The starting design was a 92-residue minibinder modelled against a quercetin dioxygenase-like cupin family protein from Pseudomonadota. It sat with its second helix against a target loop and its first strand alongside a strand near the target's C-terminus. All structures and binding effects described here were computed, and none is an experimental finding.

Target sequence: MDSNETRSRGDSPRTTDSSRPAGADCVLAHATPQTAPEVAGRREFFRYRDLLVAQATGGRLRAQVMSASRGMSQPTGWHYHVCEAQFVYGLKGWVDLEFEDGRRVRLQAGESLLIPGGMKHNEIATSEEFELLEVTLPGEMGTVPCEKPAQLG

Starting binder sequence: MLSEAAKKLANEVAEILKKNEYTAKVKEKIDDIHAKEMRAFGKTSDDALAMDRRKNKDGALVIQIDLFDKKTLKVKQRVKVIYKDGKVTIEE

Predicted structure:
């Protein structure tokens, strides 16, 4: 074999479609309010709208819009996620977060955060009306409740 | 046994869902039991329980419970509680 490059144990196999990445099996997904309506989430003050990305990517990504219309009645509680990363982008209003290293961030519309997996955080308040886009890698994101980090008193 | 911790939590969640509709109060009860089981692990445990909730392609609620190593983030055991139309099943 003159060309190189490919293997499984030692070499990557050649792709069967040179115009498209090998192993890509995502499908087109278009979420609308009719096909992806808001549903109540685990917290009474949050609603979620799944954007059909997890199904379309075979679980490699998950995307949803998280919203509130009457703000938070209480903080979410300290927790972390079992994932590589959680990316959030503000769409409306704001949410206040605090992190295990003592940093406090108000995420406003037009702003973003990348939260590494395993980083302890707590959502403490939102504006009355609030929305963000949440994308997670991979599309399975376990949540682990934890105690307030000792260094924050 | 730690290898049974994900199954234990899954059984508790399943029992709640067999008796109750999936309302905001039931969701909170499930969160409370998850936190309670985490406290029982003790402060020095290398393991933890994670919970992820989603809908599958058939519209069923899937509550995925993972026992994993806190230091490596490696999943040791996965158990799923599947809830649809009042029926509850457990998958390992």
């Amino acid at each position: 074999m003159d060309s190189n490059e490919t293997r499984s144990r030692g070499d990557s196999p050649r792709t069967t479609d040179s115009s498209r990445p090998a192993g890509a099996d995502c499908v087109l997904a278009h979420a609308t309010p009719q096909t992806a309506p808001e549903v109540a989430g685990r917290r009474e003050f949050f609603r979620y709208r799944d954007l059909l990305v997890a199904q379309a990517t075979g679980g490699r990504l998950r995307a949803q819009v998280m919203s509130a219309s009457r703000g938070m009645s209480q903080p979410t509680g300290w927790h972390y996620h079992v994932c590589e990363a959680q990316f959030v982008y503000g769409l409306k209003g704001w949410v206040d977060l605090e992190f295990e290293d003592g940093r406090r961030v108000r995420l406003q519309a037009g702003e973003s955060l990348l939260i590494p997996g395993g980083m302890k955080h707590n959502e403490i308040a939102t504006s009355e009306e609030f929305e963000l886009l949440e994308v997670t890698l991979p599309g399975e994101m376990g949540t682990v409740p934890c105690e307030k980090p000792a260094q924050l008193g | 046994m730690l290898s049974e911790a994900a199954k234990k939590l899954a059984n508790e969640v399943a029992e709640i869902l067999k008796k109750n509709e999936y309302t905001a109060k039931v969701k909170e009860k499930i969160d409370d039991i998850h936190a309670k089981e985490m406290r029982a692990f003790g402060k020095t445990s290398d393991d933890a329980l994670a919970m992820d909730r989603r809908k599958n392609k058939d519209g069923a609620l899937v509550i995925q419970i993972d026992l994993f190593d806190k230091k490596t983030l490696k999943v040791k055991q996965r158990v799923k509680v599947i809830y649809k139309d009042g029926k509850v099943t457990i998958e390992e």

On the binder's second helix, Lys27 and Asp31 met the target loop around Arg42, while His34, Ala35 and Met38 gathered against target Pro145. On the first strand, binder Met51 formed a backbone hydrogen bond with target Thr143, and binder Asp52 formed a salt bridge with target Arg62. The binder's Arg54, Gln64 and Arg78 converged on target Glu140, and its Phe68 lay against a largely nonpolar patch.

Each trial made one edit to the reference, meaning the best design up to that point, and was judged against it.

## Trial 1: D31S

The D31S variant was predicted to keep its affinity, and the starting design remained the reference. Binder Asp31 had rested against target Arg42 and formed a salt bridge with it, whereas the shorter, neutral serine only grazed it. Binder Ala24 also lost contact with target Glu44. The salt bridge seemed to contribute little net benefit in this setting.

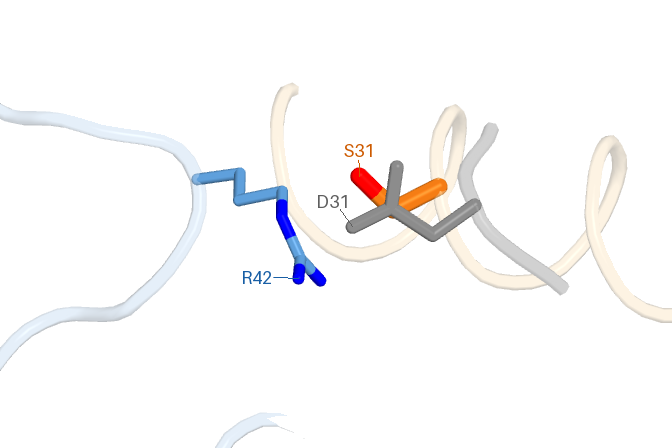
Close-up of D31S, with the old side chain in gray, the new one in orange and target Arg42 in blue. Here and below, any dashes link polar atoms that lie close in one sampled model; the text goes by what most predictions agree on, which may be fewer bonds.

## Trial 2: F68Y

For F68Y, the prediction was that binding held, and the edit was not retained. Binder Phe68, on the second strand, had contacted target Tyr80, Val82 and Val144. Tyrosine stayed against both valines and hydrogen-bonded to Tyr80. The new bond may only have repaid the cost of taking a hydroxyl group out of water.

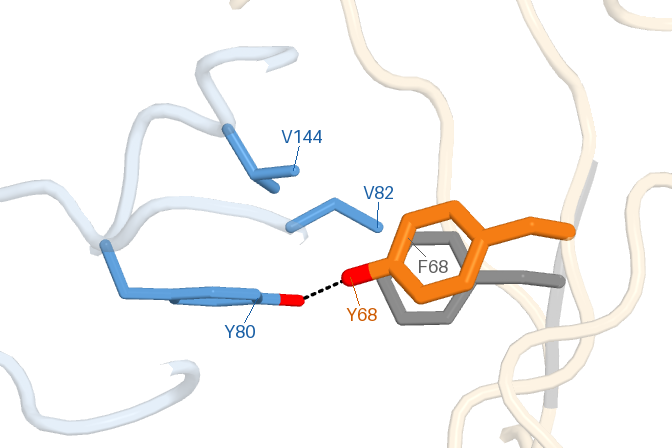
F68Y beside target Tyr80, Val82 and Val144.

## Trial 3: R54I

R54I appeared in the model to impair binding severely and was discarded. Binder Arg54, on the first strand, had formed a salt bridge with target Glu140. With isoleucine the binder adopted a different pose, in which the new side chain merely brushed target Ala40 and Arg42. A branched hydrocarbon cannot pair with a carboxylate, so the arginine had plausibly helped to orient the starting design.

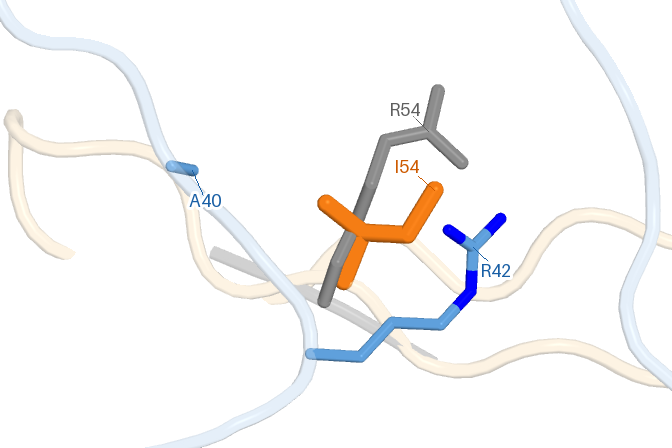
R54I with target Ala40 and Arg42, the old binder superimposed on the new pose.

## Trial 4: A50Q

With A50Q, binding was expected to fall far below that of the reference, which was kept. Binder Ala50 had lain against target Gly142, immediately beside the backbone hydrogen bond joining the two proteins' strands. The variant could not be placed reliably, so its contacts were unknown. A methyl group facing a glycine allows two backbones to approach closely, and glutamine probably obstructed that approach.

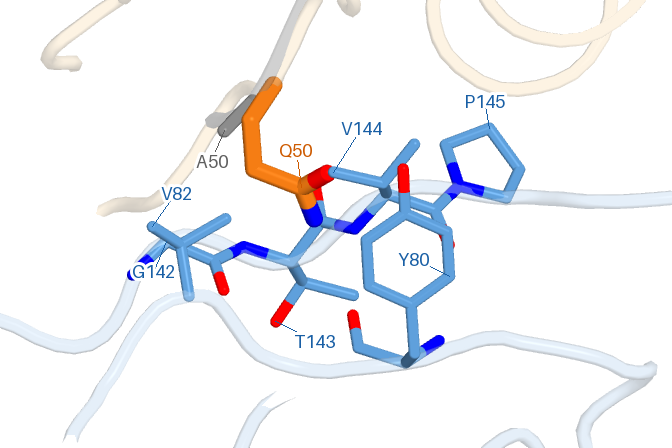
The A50Q variant laid onto the earlier design's pose, with target Tyr80, Val82 and Gly142 to Pro145.

## Trial 5: A50H

According to the model, binding moved sharply downward after A50H, and this edit too was dropped. The close fit of binder Ala50 against target Gly142 gave way to a complex with no dependable arrangement. Histidine and glutamine differ in shape but are both larger and more polar than alanine, which suggested that the site accommodated such groups poorly.

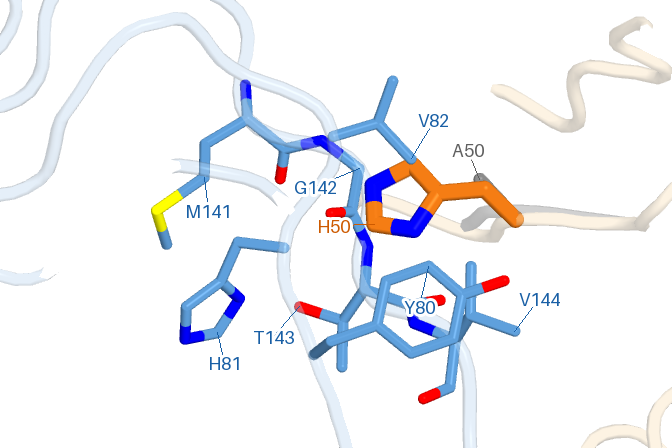
The A50H variant laid onto the earlier design's pose, with target Tyr80 to Val82 and Met141 to Val144.

## Trial 6: H34Q

The H34Q variant suffered a large loss of predicted affinity and was set aside. Binder His34, on the second helix, had leaned against target Pro145, but with glutamine the binder's position became uncertain. Aromatic rings often stack favorably on proline, and a flexible amide may have been a poor substitute for that flat surface.

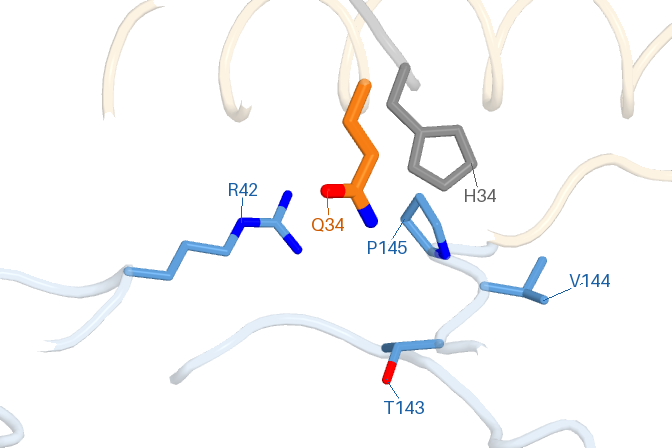
H34Q with target Arg42, Thr143, Val144 and Pro145.

## Trial 7: K27S

In the case of K27S, computed binding improved greatly, and the variant became the reference. Binder Lys27 had hydrogen-bonded to the backbone of target Ala40 and Gly41 while lying against Gly41 and Arg42. Serine kept only the bond to Gly41, so its direct contacts did not explain the gain. One possibility was that a short side chain let the helix settle against the target loop without having to immobilize a long, charged one.

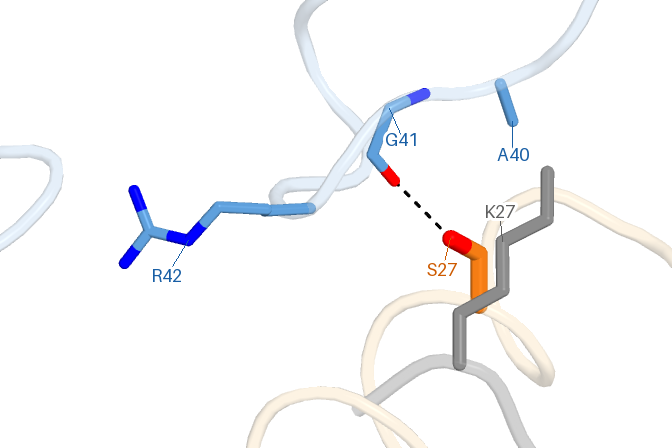
K27S beside target Ala40, Gly41 and Arg42.

## Trial 8: K25H

K25H appeared to have no effect on predicted binding and was not carried forward. Binder Lys25, on the second helix, had made no persistent contact with the target. Histidine lightly touched target Glu44, and binder Tyr22 came against target Ala40. These additions were presumably too peripheral to matter.

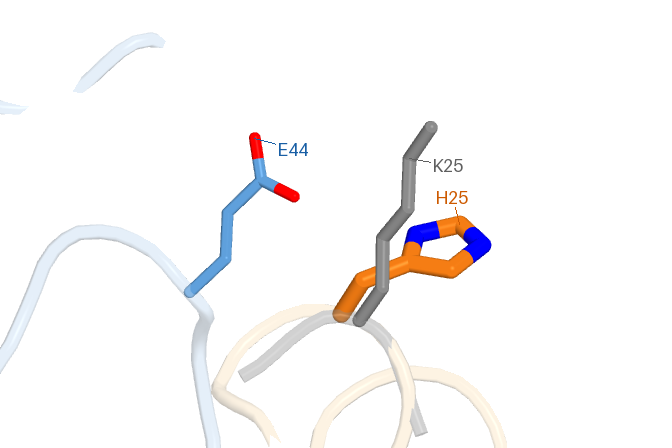
K25H near target Glu44.

## Trial 9: F68Y with Ser27

When F68Y was made in the Ser27 design, binding was expected to stay level, and the reference stood. Binder Tyr68 preserved the phenylalanine's contacts with target Tyr80, Val82 and Val144 and added a hydrogen bond to Tyr80. As in the starting design, the hydroxyl was accommodated without evident benefit.

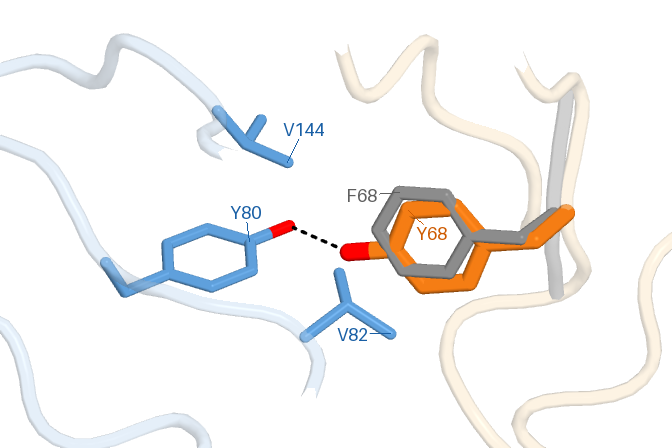
F68Y with target Tyr80, Val82 and Val144.

## Trial 10: R53F

Modelled binding moved downward after R53F, so the arginine stayed. Binder Arg53, on the first strand, had rested against target Arg42, and phenylalanine did likewise. Binder Ser27 gained a hydrogen bond to the backbone of that target residue, while binder Asp31 ceased to pack against it. The rigid, nonpolar ring may have suited the loop less well than a flexible polar chain, although the contacts gave no clear cause.

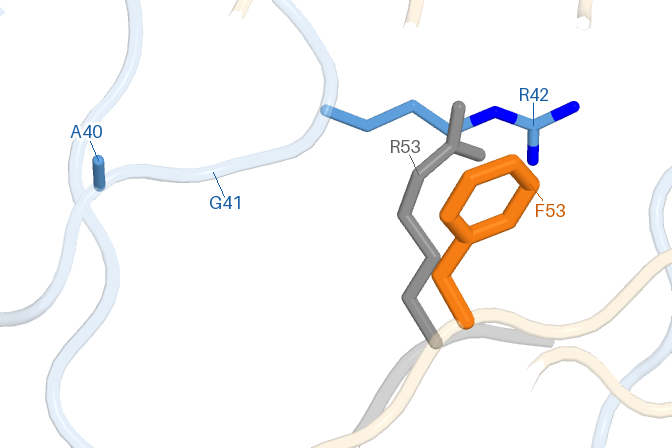
R53F beside target Ala40, Gly41 and Arg42.

## Trial 11: D31S with Ser27

The D31S variant of the Ser27 design gained predicted affinity and became the reference. Binder Asp31 had formed salt bridges with target Arg42 and Arg43 in this background. Serine gave these up but stayed against Arg42 and hydrogen-bonded to its backbone. Elsewhere, binder Tyr22 met target Ala40, binder Arg53 met target Gly41, and binder Gln64 hydrogen-bonded to target Glu140.

The same edit had been neutral in the starting design, so its value evidently depended on Ser27, one helical turn away. Together, the two serines may have let the helix follow the loop's backbone more closely.

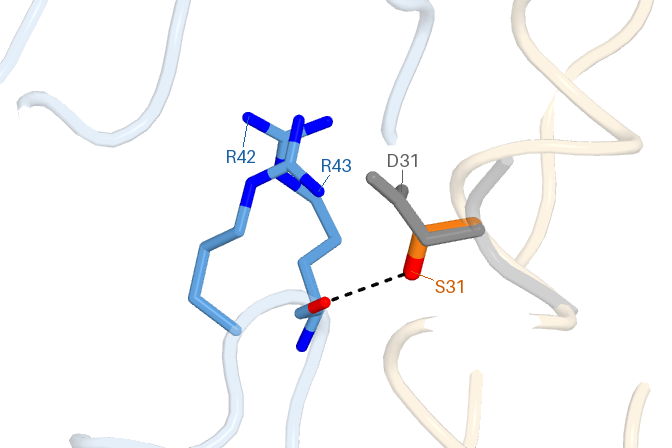
D31S with target Arg42 and Arg43.

## Trial 12: F68V

The predicted consequence of F68V was improved binding, and the valine joined both serines in the reference. Binder Phe68 had spanned target Tyr80, Val82 and Val144, whereas valine touched only Val82. Binder Ala48, on the first strand, now reached target Val144. Removing the ring may have let that strand lie closer, and valine's preference for β-strands could also have helped.

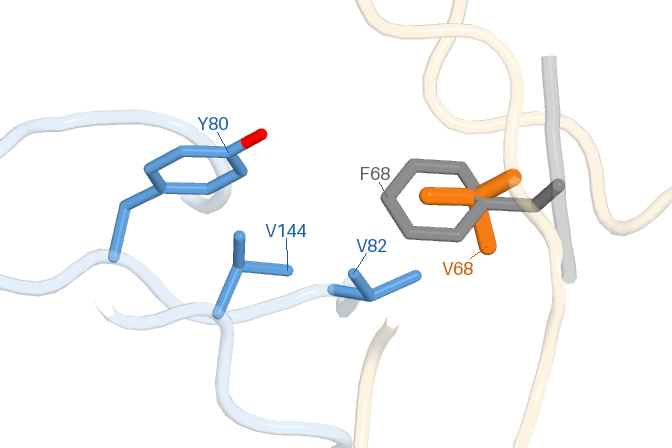
F68V beside target Tyr80, Val82 and Val144.

## Trial 13: A50K

A50K appeared to impair modelled binding and was rejected. Lysine kept the contact of binder Ala50 with target Gly142 and extended to target Val82. Binder Lys25, Arg53 and Lys55 gained contacts with target Glu44, Arg62 and Pro37, respectively. However, binder Val68 lost target Val82, and binder Asp52 lost its hydrogen bond to the backbone of target Met141. As with glutamine and histidine, added bulk probably disturbed the fit between the strands.

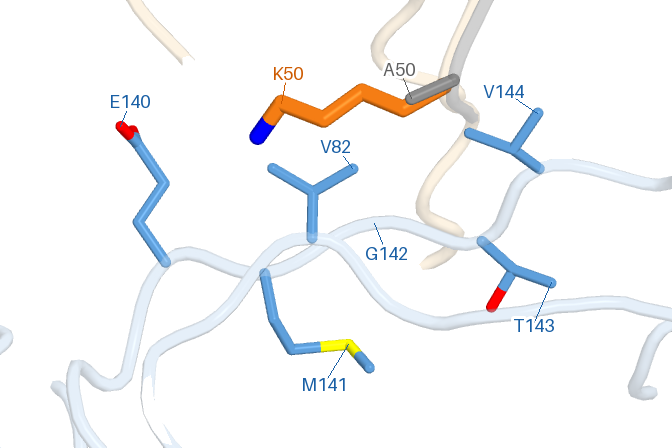
A50K with target Val82 and Glu140 to Val144.

## Trial 14: R53Q

With R53Q, binding was expected to match that of the reference, which was left unchanged. Binder Arg53 had lain against target Gly41, while glutamine only skimmed target Val39, Ala40 and Gly41. Binder Arg39 gained a contact with target Glu147, and binder Ser31 lost its bond to the backbone of target Arg42. Taken with R53F, this suggested that a flexible polar side chain sufficed at position 53, even without a charge.

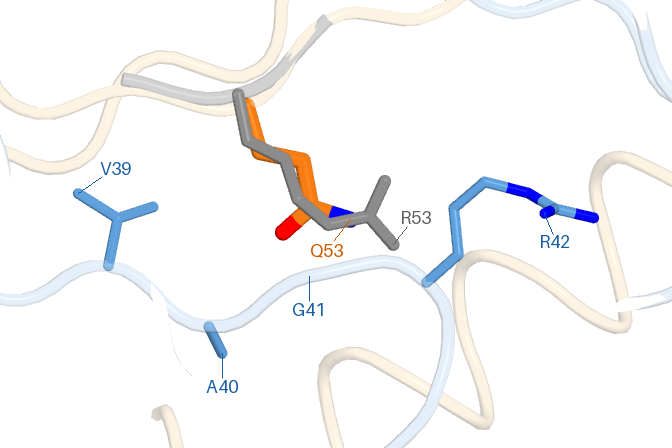
R53Q beside target Val39 to Arg42.

## Trial 15: S27W

In the model, binding declined after S27W, and serine was retained. Binder Ser27 had hydrogen-bonded to the backbone of target Gly41, but tryptophan found no lasting partner on the target. Binder Lys25 also lost its packing against target Glu44, and binder Glu28 lost its bond to that residue's backbone. Both lysine and tryptophan had thus fared worse than serine, consistent with a need for a small residue where helix met loop.

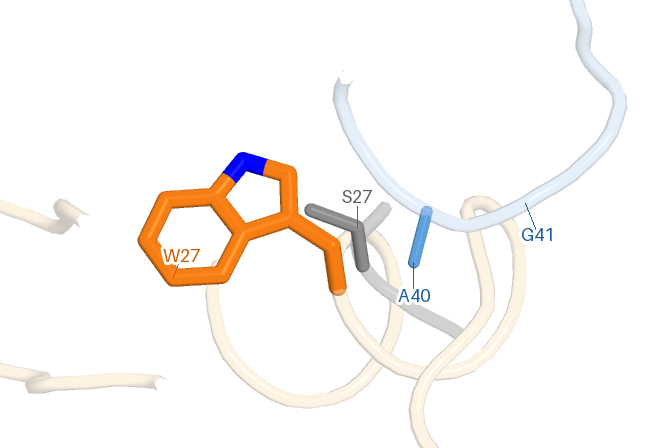
S27W near target Ala40 and Gly41.

## Trial 16: S31W

The S31W variant kept its predicted affinity and did not replace the reference. Tryptophan exchanged the hydrogen bond between binder Ser31 and the backbone of target Arg42 for broader contact with target Gly41, Arg42 and Thr143. Binder Arg53 shifted from target Gly41 to Val39 and the Ala40 backbone, approaching the like charge of target Arg62. Binder Lys25 lost contact with target Glu44, and binder Glu28 lost its salt bridge with target Arg43. The gains and losses apparently cancelled.

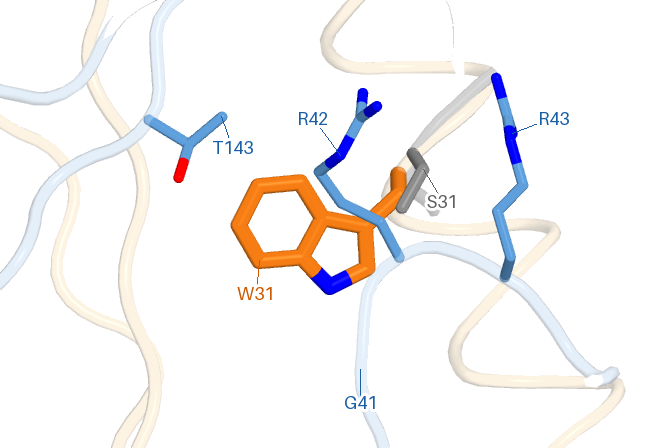
S31W with target Gly41, Arg42, Arg43 and Thr143.

## Trial 17: D32E

For D32E, computed binding held steady, and the edit was not adopted. Binder Asp32, on the second helix, had formed a salt bridge with target Arg43, whereas the longer glutamate made no consistent contact. That bridge seemed dispensable, perhaps because binder Glu28 also paired with the same arginine in the reference.

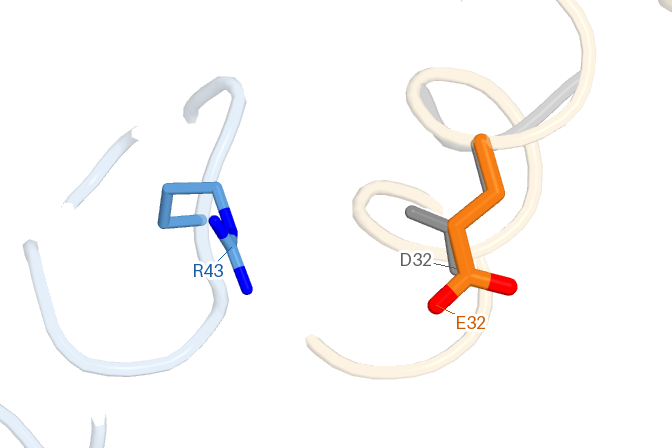
D32E near target Arg43.

## The best design and the target's preferences

The best design of the series was that of trial 12, which carried K27S, D31S and F68V. It was predicted to bind far better than the starting design, and its interface was modelled with confidence.

Final binder sequence: MLSEAAKKLANEVAEILKKNEYTAKVSEKISDIHAKEMRAFGKTSDDALAMDRRKNKDGALVIQIDLVDKKTLKVKQRVKVIYKDGKVTIEE

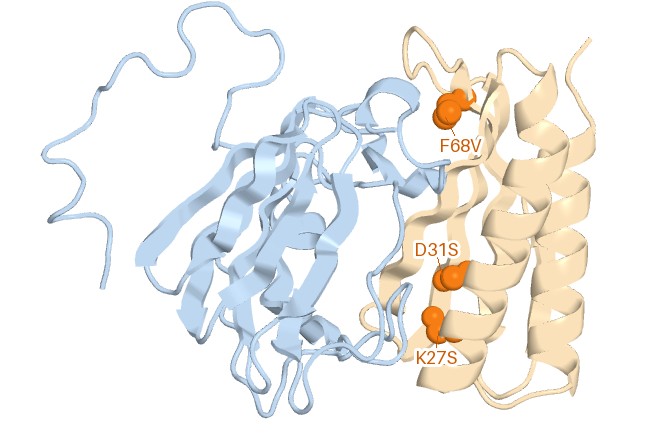
The final complex, with the target in pale blue, the binder in pale orange and the side chains that differ from the start as orange spheres.

Along the target strand, the predictions favored a close backbone approach, with binder Met51 bonded to target Thr143, a small alanine at position 50 facing target Gly142, and the ring of binder His34 against target Pro145. At binder position 68, compact, nonpolar valine was preferred to phenylalanine, while tyrosine offered no advantage. Binder Asp52 and Arg78 supplied complementary charges for target Arg62 and Glu140, although neither was varied. Binder Arg54 mattered in the starting design, even though its salt bridge was not among the final contacts.

At the target loop from Ala40 to Glu44, the predictions favored a small hydrogen-bonding residue at binder position 27. With that serine present, they preferred an uncharged residue at position 31, where serine and tryptophan performed alike, and position 53 accepted either arginine or glutamine. The changes to avoid, on this computed evidence, were bulk at binder positions 27 and 50, phenylalanine at 53, and loss of the ring at 34 or the arginine at 54.